Substitutions in a nanobody against a translation initiation inhibitor

The target is a translation initiation inhibitor from Hexamitidae.

Target sequence: MPTPTFLVCPDVVKFENVGQIAVVNGMVYLGGSVGIDKSGTLHKTLEEQTRQTFDNIRKCLEYANSGLDCIVSLNIFLSTSLSDSEEARFNELYREVFCTPATRPCRCCVRAQLQEGLLVEVVNVVAAQK

Starting nanobody, numbered sequentially along the chain: QVQLQESGGGLVQPGGSLRLSCAASGSVSSIDFIGWYRQPPGKQREWVATIFRDGSTNYADSVKGRFAISRDNAKNTVYLQMNDLKPEDTAVYYCNAMEGYRQSWGQGTQVTVSS

A model of the two together, with the target as the first chain:
Amino acid sequence: MPTPTFLVCPDVVKFENVGQIAVVNGMVYLGGSVGIDKSGTLHKTLEEQTRQTFDNIRKCLEYANSGLDCIVSLNIFLSTSLSDSEEARFNELYREVFCTPATRPCRCCVRAQLQEGLLVEVVNVVAAQK
Amino acid sequence: QVQLQESGGGLVQPGGSLRLSCAASGSVSSIDFIGWYRQPPGKQREWVATIFRDGSTNYADSVKGRFAISRDNAKNTVYLQMNDLKPEDTAVYYCNAMEGYRQSWGQGTQVTVSS
Repeated sequence: MPTPTFLVCPDVVKFENVGQIAVVNGMVYLGGSVGIDKSGTLHKTLEEQTRQTFDNIRKCLEYANSGLDCIVSLNIFLSTSLSDSEEARFNELYREVFCTPATRPCRCCVRAQLQEGLLVEVVNVVAAQK
Repeated sequence: QVQLQESGGGLVQPGGSLRLSCAASGSVSSIDFIGWYRQPPGKQREWVATIFRDGSTNYADSVKGRFAISRDNAKNTVYLQMNDLKPEDTAVYYCNAMEGYRQSWGQGTQVTVSS
């Protein structure tokens, strides 16, 4: 029975209750990712939070011998506070991160009431190891 | 919930030192990290330093080598030792605790560096 290996990327903030990176059977699983940088600061704008969130994901995946181009699936929670134009802007940024349409990850995106100040949270990132 | 109380602010001459304290109470075992922020007069709040649960620290470039963040777990208190103070360090200093994604802020303590 395979047992997961848990890793902590030194360049991404670690939360006590959250396994950050798990590796098992050549697959990488990430804990929830938000727009908090390694200083512990939550960025204020949707654009800043989105870019920081995917930078955190990239760093965690690369630390586990994976990458953004190896993501199989992810889920996106957008704050219920966002307007339709803000969601459209998020999707523009998302397409910059995943710039090859044919290989974009399997995706589910919903609105959720997030903790105060959070505008986006990317959860259930699953990626293949390289 | 976590409650935070800052203390130790005051008036100091350039080149002087101060030590700020941030006493935490409530659900302190749940804190992931504590940071210091400052708001200079007429400016936006800016990050100063953070201490994480494992004891590691990070500093803003503007304070590296002059400020030191530390923790006394027995007292549930985080300290900011500020040395070689300059007029641009004048600000209200706030501590912030992160518990999961929940933030708690103290009320602030004034630091004034002036001749």

Every structure and binding outcome here is computed, not measured.

1. Problem: What does Y101→L do in the nanobody's CDR3 loop? Solution: It is predicted to impair binding severely. Y101 rests against target F15, V34, I36, Q115 and L118, whereas the leucine variant has no reliable docked structure. The starting design, our template for comparison, may depend on tyrosine's reach across this largely hydrophobic patch.

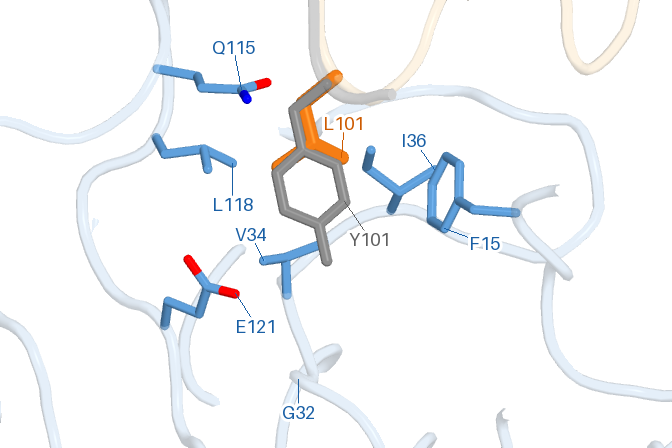
Y101→L near target F15, V34, I36 and L118, with the old side chain gray, the new one orange and target residues blue. Here and below, any dashes link polar atoms that lie close in one sampled model; a bond that most other predictions lack is treated as absent in the text.

2. Problem: How does R53→A in CDR2 fare? Solution: The variant is expected to be a much weaker binder. R53 lies against target E16 and forms a salt bridge with it. Alanine leaves the binding mode uncertain, perhaps because a lone methyl replaces neither the charge nor the contact surface.

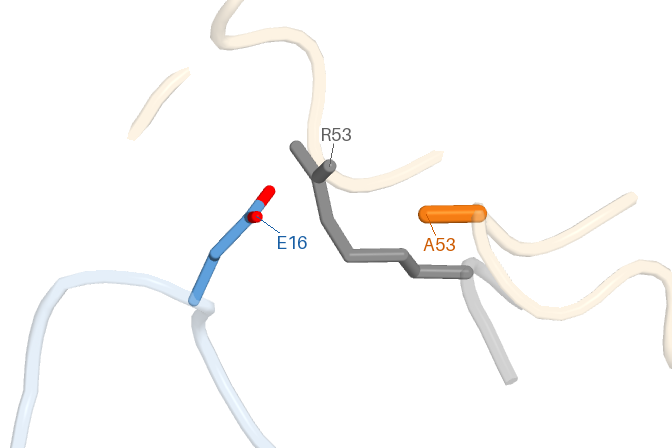
R53→A beside target E16.

3. Problem: What follows from T50→S, also in CDR2? Solution: This substitution is predicted to be damaging. T50 hydrogen-bonds to the backbone of target S39. Serine retains a hydroxyl, yet the variant cannot be placed reliably, which suggests that threonine's extra bulk is useful.

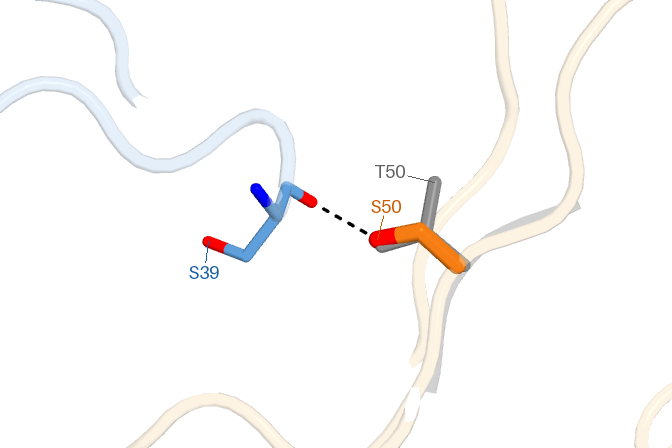
T50→S beside target S39.

4. Problem: What is the effect of D32→E in CDR1? Solution: It is predicted to impair binding. D32 touches target F15 and hydrogen-bonds to the backbone of E16. Glutamate has the same charge but gives no dependable complex, so its extra carbon may be a poor fit.

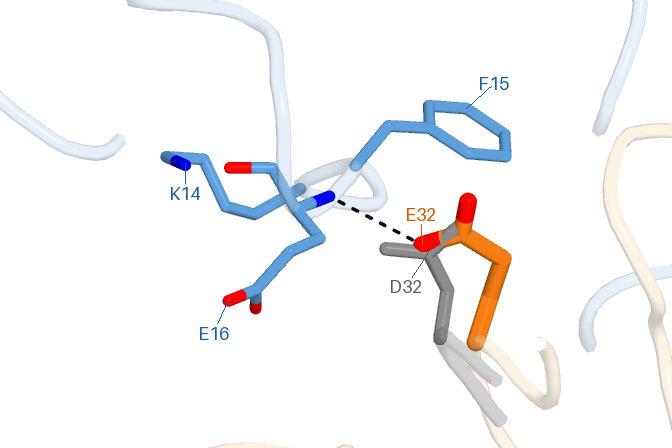
D32→E near target K14, F15 and E16.

5. Problem: How does CDR2 respond to F52→I? Solution: A much weaker binder is expected. F52 sits against target V13, while the isoleucine variant finds no convincing placement. Both side chains are hydrophobic, so the flat ring's shape probably matters.

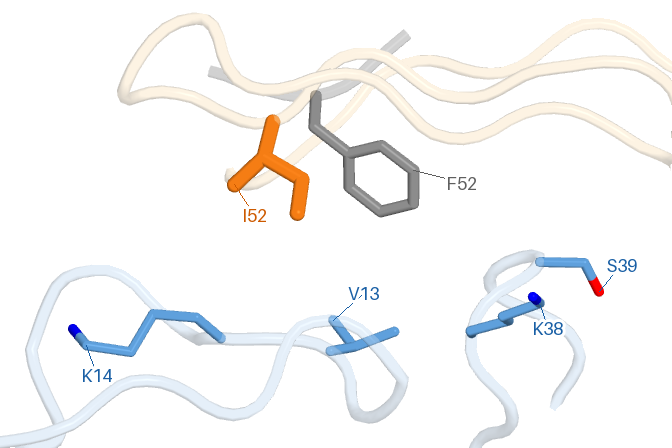
F52→I near target V13, K14, K38 and S39.

6. Problem: What happens with R102→Q in CDR3? Solution: The change is predicted to be highly damaging. R102 only grazes target Q115, and the glutamine variant has no trustworthy pose. So faint a contact does not explain the loss.

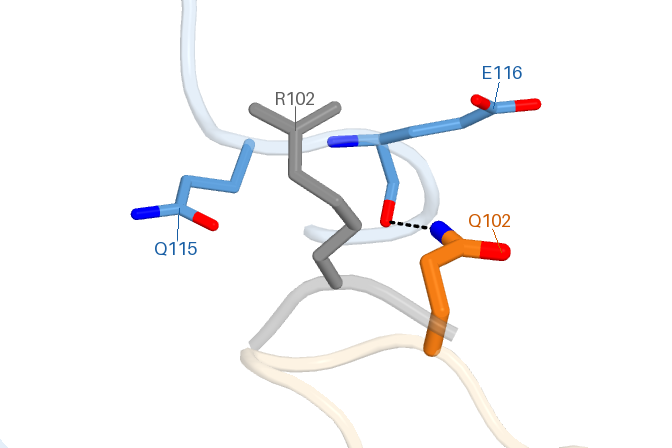
R102→Q near target Q115 and E116.

7. Problem: What does D32→Y do in CDR1? Solution: It is predicted to impair binding greatly. Aspartate's contacts with target F15 and the E16 backbone give way to an unresolved binding mode. A bulky ring may be hard to accommodate so near the target's main chain.

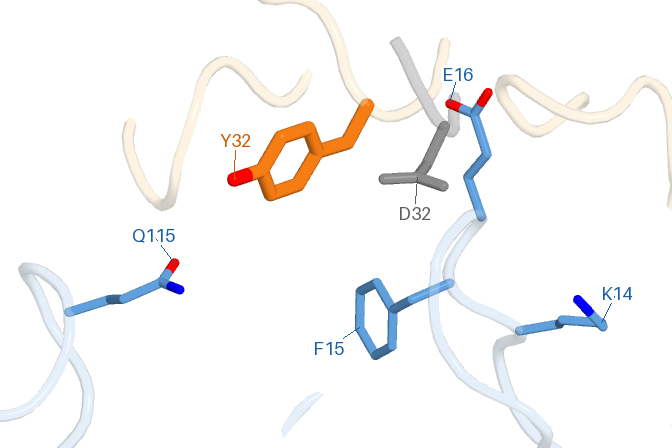
D32→Y near target K14, F15, E16 and Q115.

8. Problem: How does F52→Y in CDR2 compare with the template? Solution: It is expected to be a far weaker binder. Tyrosine adds only a hydroxyl to the ring that meets target V13, yet no reliable complex emerges. That polar group may lack room or a partner.

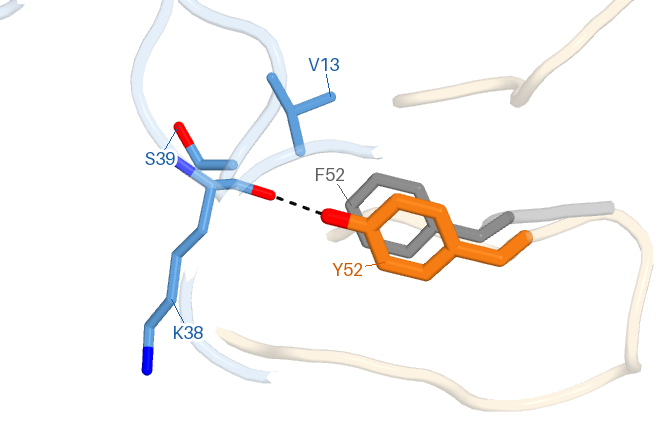
F52→Y near target V13, K38 and S39.

9. Problem: What comes of N58→W in CDR2? Solution: It is predicted to improve binding. N58 hydrogen-bonds to the backbone of target K38, whereas tryptophan packs against that residue, and the nanobody's M98 gains contact with target F15. The broad ring plausibly buries enough surface to outweigh the lost bond. This variant becomes the template.

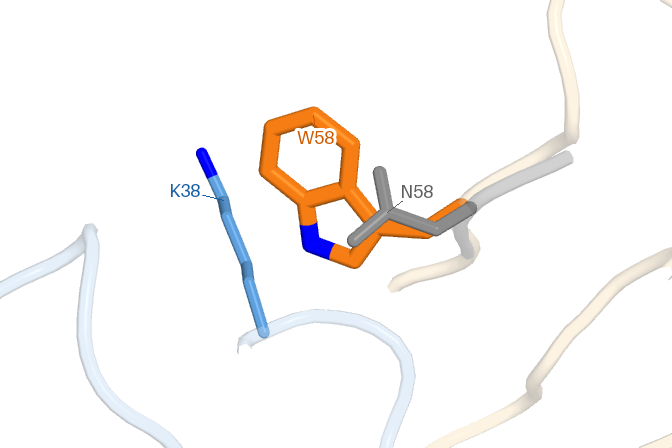
N58→W beside target K38.

10. Problem: How does this template take Y101→V in CDR3? Solution: The substitution is predicted to be very damaging. Y101 here contacts target F15, V34, Q115 and L118, and with valine the docking becomes uncertain. The rest of this interface may be unable to compensate for a smaller side chain.

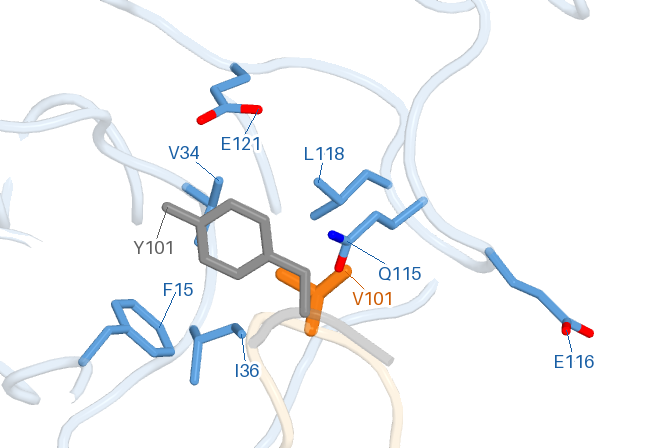
Y101→V near target F15, V34, Q115 and L118.

11. Problem: What about Y101→N? Solution: This variant is expected to be a much weaker binder. It has no credible pose to replace tyrosine's packing. Small, polar asparagine is probably a poor partner for target F15, V34 and L118.

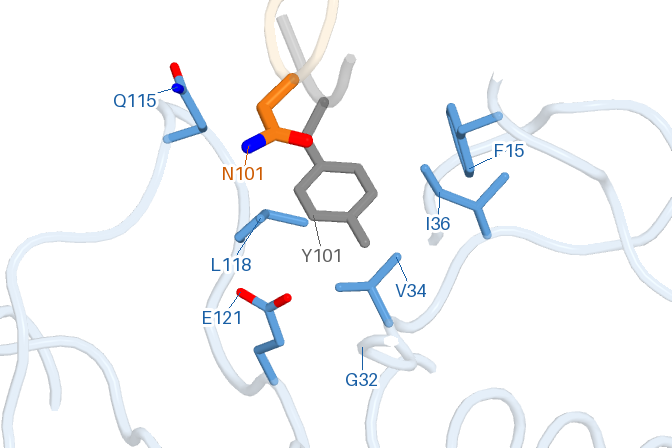
Y101→N laid onto the template's pose, near target F15, V34 and L118.

12. Problem: And what does Y101→M do? Solution: It is predicted to impair binding sharply. Methionine is long and nonpolar, but it also fails to settle the nanobody on the patch that tyrosine covers. Hydrophobicity alone seems insufficient in this template.

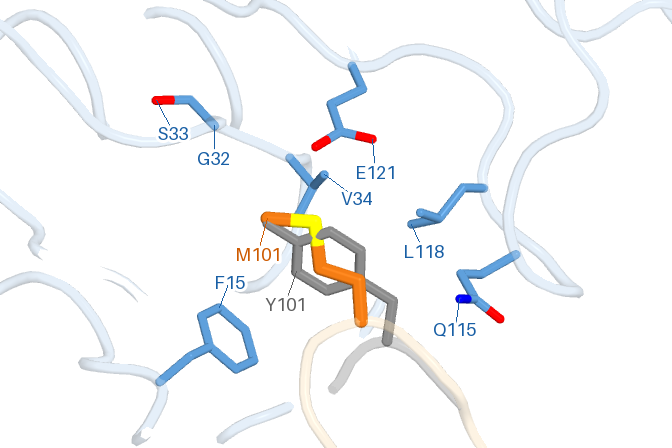
Y101→M near target F15, V34, Q115 and L118.

13. Problem: What is the result of F33→V in CDR1? Solution: A weaker binder is expected. F33 packs against target V13, F15 and G40, but valine touches E16 instead, and the nanobody shifts. Its D32 trades F15 contact and the E16 backbone bond for packing on E16, while framework Y37 trades a hydrogen bond to target T41 for contact with S39 and G40. The ring likely helps fix the orientation.

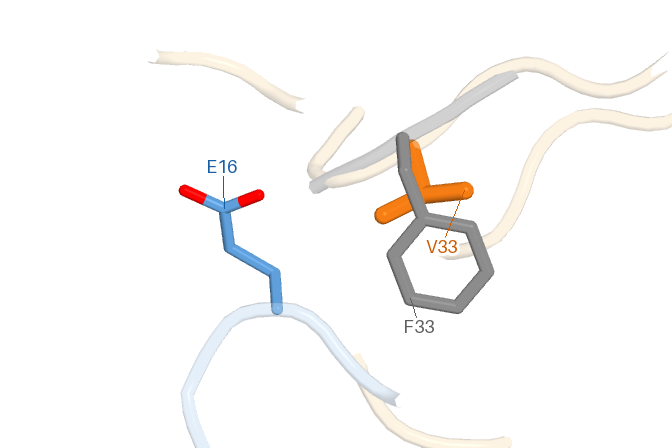
F33→V beside target E16, with the old binder laid onto the new pose.

14. Problem: How does R102→E in CDR3 fare? Solution: It is predicted to be severely damaging. Arginine merely brushes target Q115, yet reversing its charge leaves no reliable complex. Repulsion from nearby target E116 is possible, though that would not account for the result with neutral glutamine.

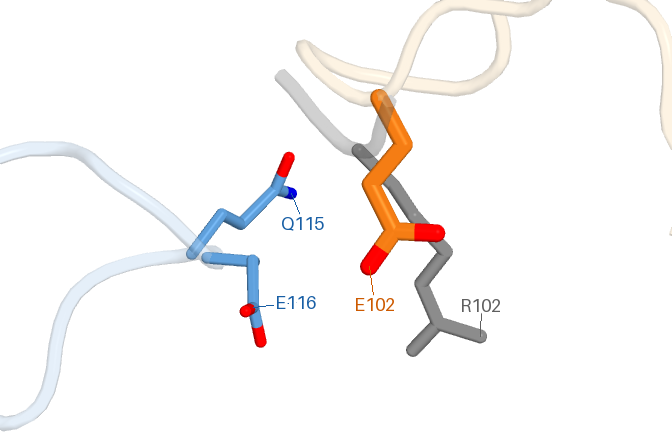
R102→E near target Q115 and E116.

15. Problem: What follows from R53→Y in CDR2? Solution: The substitution is predicted to be advantageous. The salt bridge to target E16 disappears, but tyrosine lies along K14, F15 and E16. The nanobody's F52 now touches target K14, and its D54 forms a salt bridge with that lysine. Its Y37 switches hydrogen-bond partner from target T41 to the S39 backbone, while T50 loses its S39 bond and M98 its F15 contact. Broader coverage apparently outweighs these losses, and the template now carries Y53 and W58.

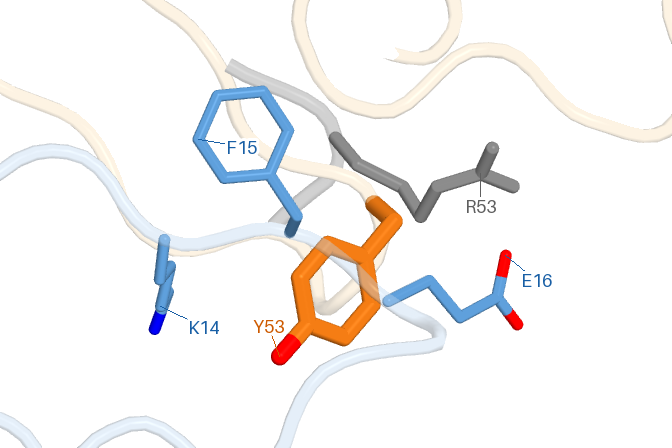
R53→Y beside target K14, F15 and E16.

16. Problem: What is the effect of D32→Q in CDR1? Solution: It is predicted to impair binding greatly. Glutamine preserves both the contact with target F15 and the bond to the E16 backbone. In CDR3, R102 gains a salt bridge to target E116, while Y101 loses its backbone hydrogen bond to target Q115. These changes do not readily explain so large a drop, although all three replacements for D32 are longer than aspartate.

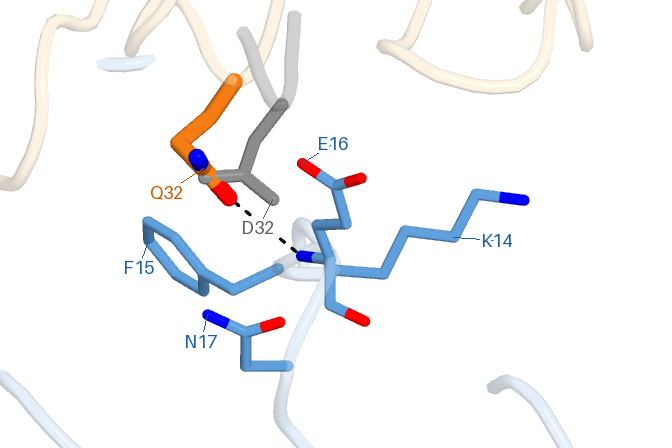
D32→Q near target K14, F15, E16 and N17.

17. Problem: What does T50→L do in CDR2? Solution: The variant is expected to be a stronger binder. In this template T50 has no consistent target contact, whereas leucine packs against target S39. With no hydrogen bond to sacrifice, a larger nonpolar side chain probably fills the space better. L50 joins the template.

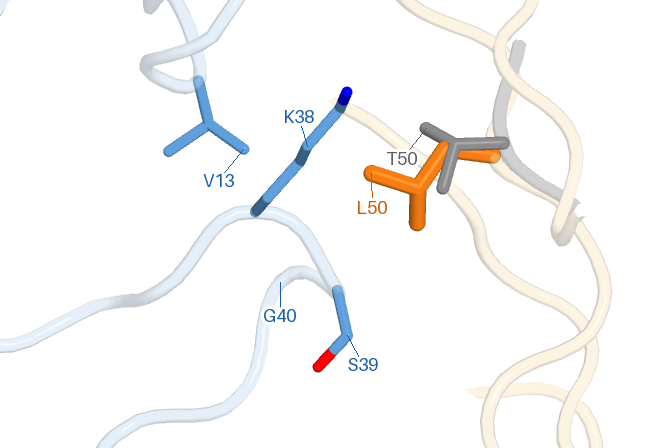
T50→L near target V13, K38, S39 and G40.

18. Problem: How does Y101→V in CDR3 fare on the current template? Solution: It is predicted to be tolerated, with about the same binding. Valine retains contact with target V34, I36, Q115 and L118, plus the backbone hydrogen bond to Q115, but loses F15 contact and tyrosine's hydrogen bond to E121. The nanobody's F33 also leaves target F15, and its Q103 loses a bond to the G40 backbone. Since variant 10, Y53 and L50 have been added, and they may make the ring less necessary. The template keeps Y101.

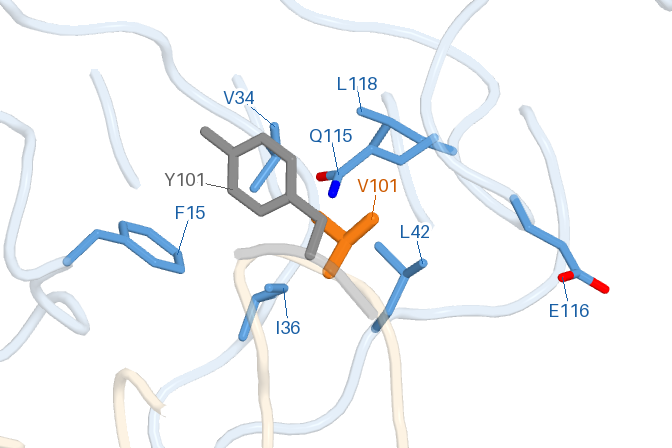
Y101→V near target F15, V34, I36, Q115 and L118.

The best design is variant 17, combining N58→W, R53→Y and T50→L. It has a confidently modelled interface and is expected to be a much stronger binder than the starting nanobody.

Final sequence: QVQLQESGGGLVQPGGSLRLSCAASGSVSSIDFIGWYRQPPGKQREWVALIFYDGSTWYADSVKGRFAISRDNAKNTVYLQMNDLKPEDTAVYYCNAMEGYRQSWGQGTQVTVSS

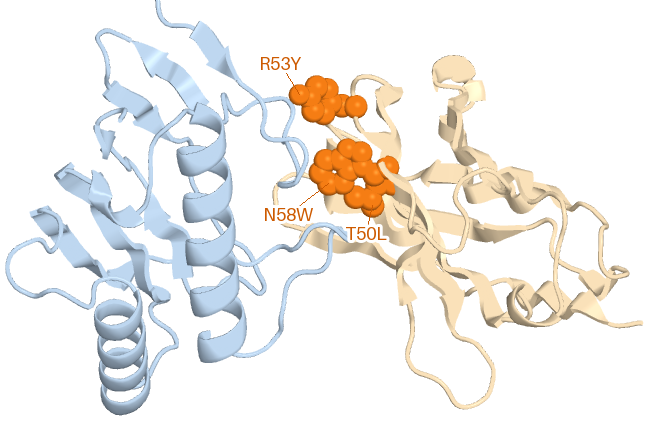
The final complex, with the target pale blue, the nanobody pale orange and the substituted side chains as orange spheres.

The predictions favor broad packing from CDR2: tyrosine at 53 along target K14 to E16, leucine at 50 against S39, and tryptophan at 58, which in the final complex covers P10 to V13 as well as K38. They favor phenylalanine at 33 and 52, both against target V13, short aspartate at 32 by the E16 backbone, and arginine at 102 despite its sparse contacts. Tyrosine is the safest choice at 101, over the hydrophobic patch of target F15, V34, I36 and L118, with valine tolerated only in the final template. The changes they disfavor are lengthening residue 32, shrinking 33, 50 or 53, swapping F52 for isoleucine or tyrosine, and removing or reversing the positive charge at 102.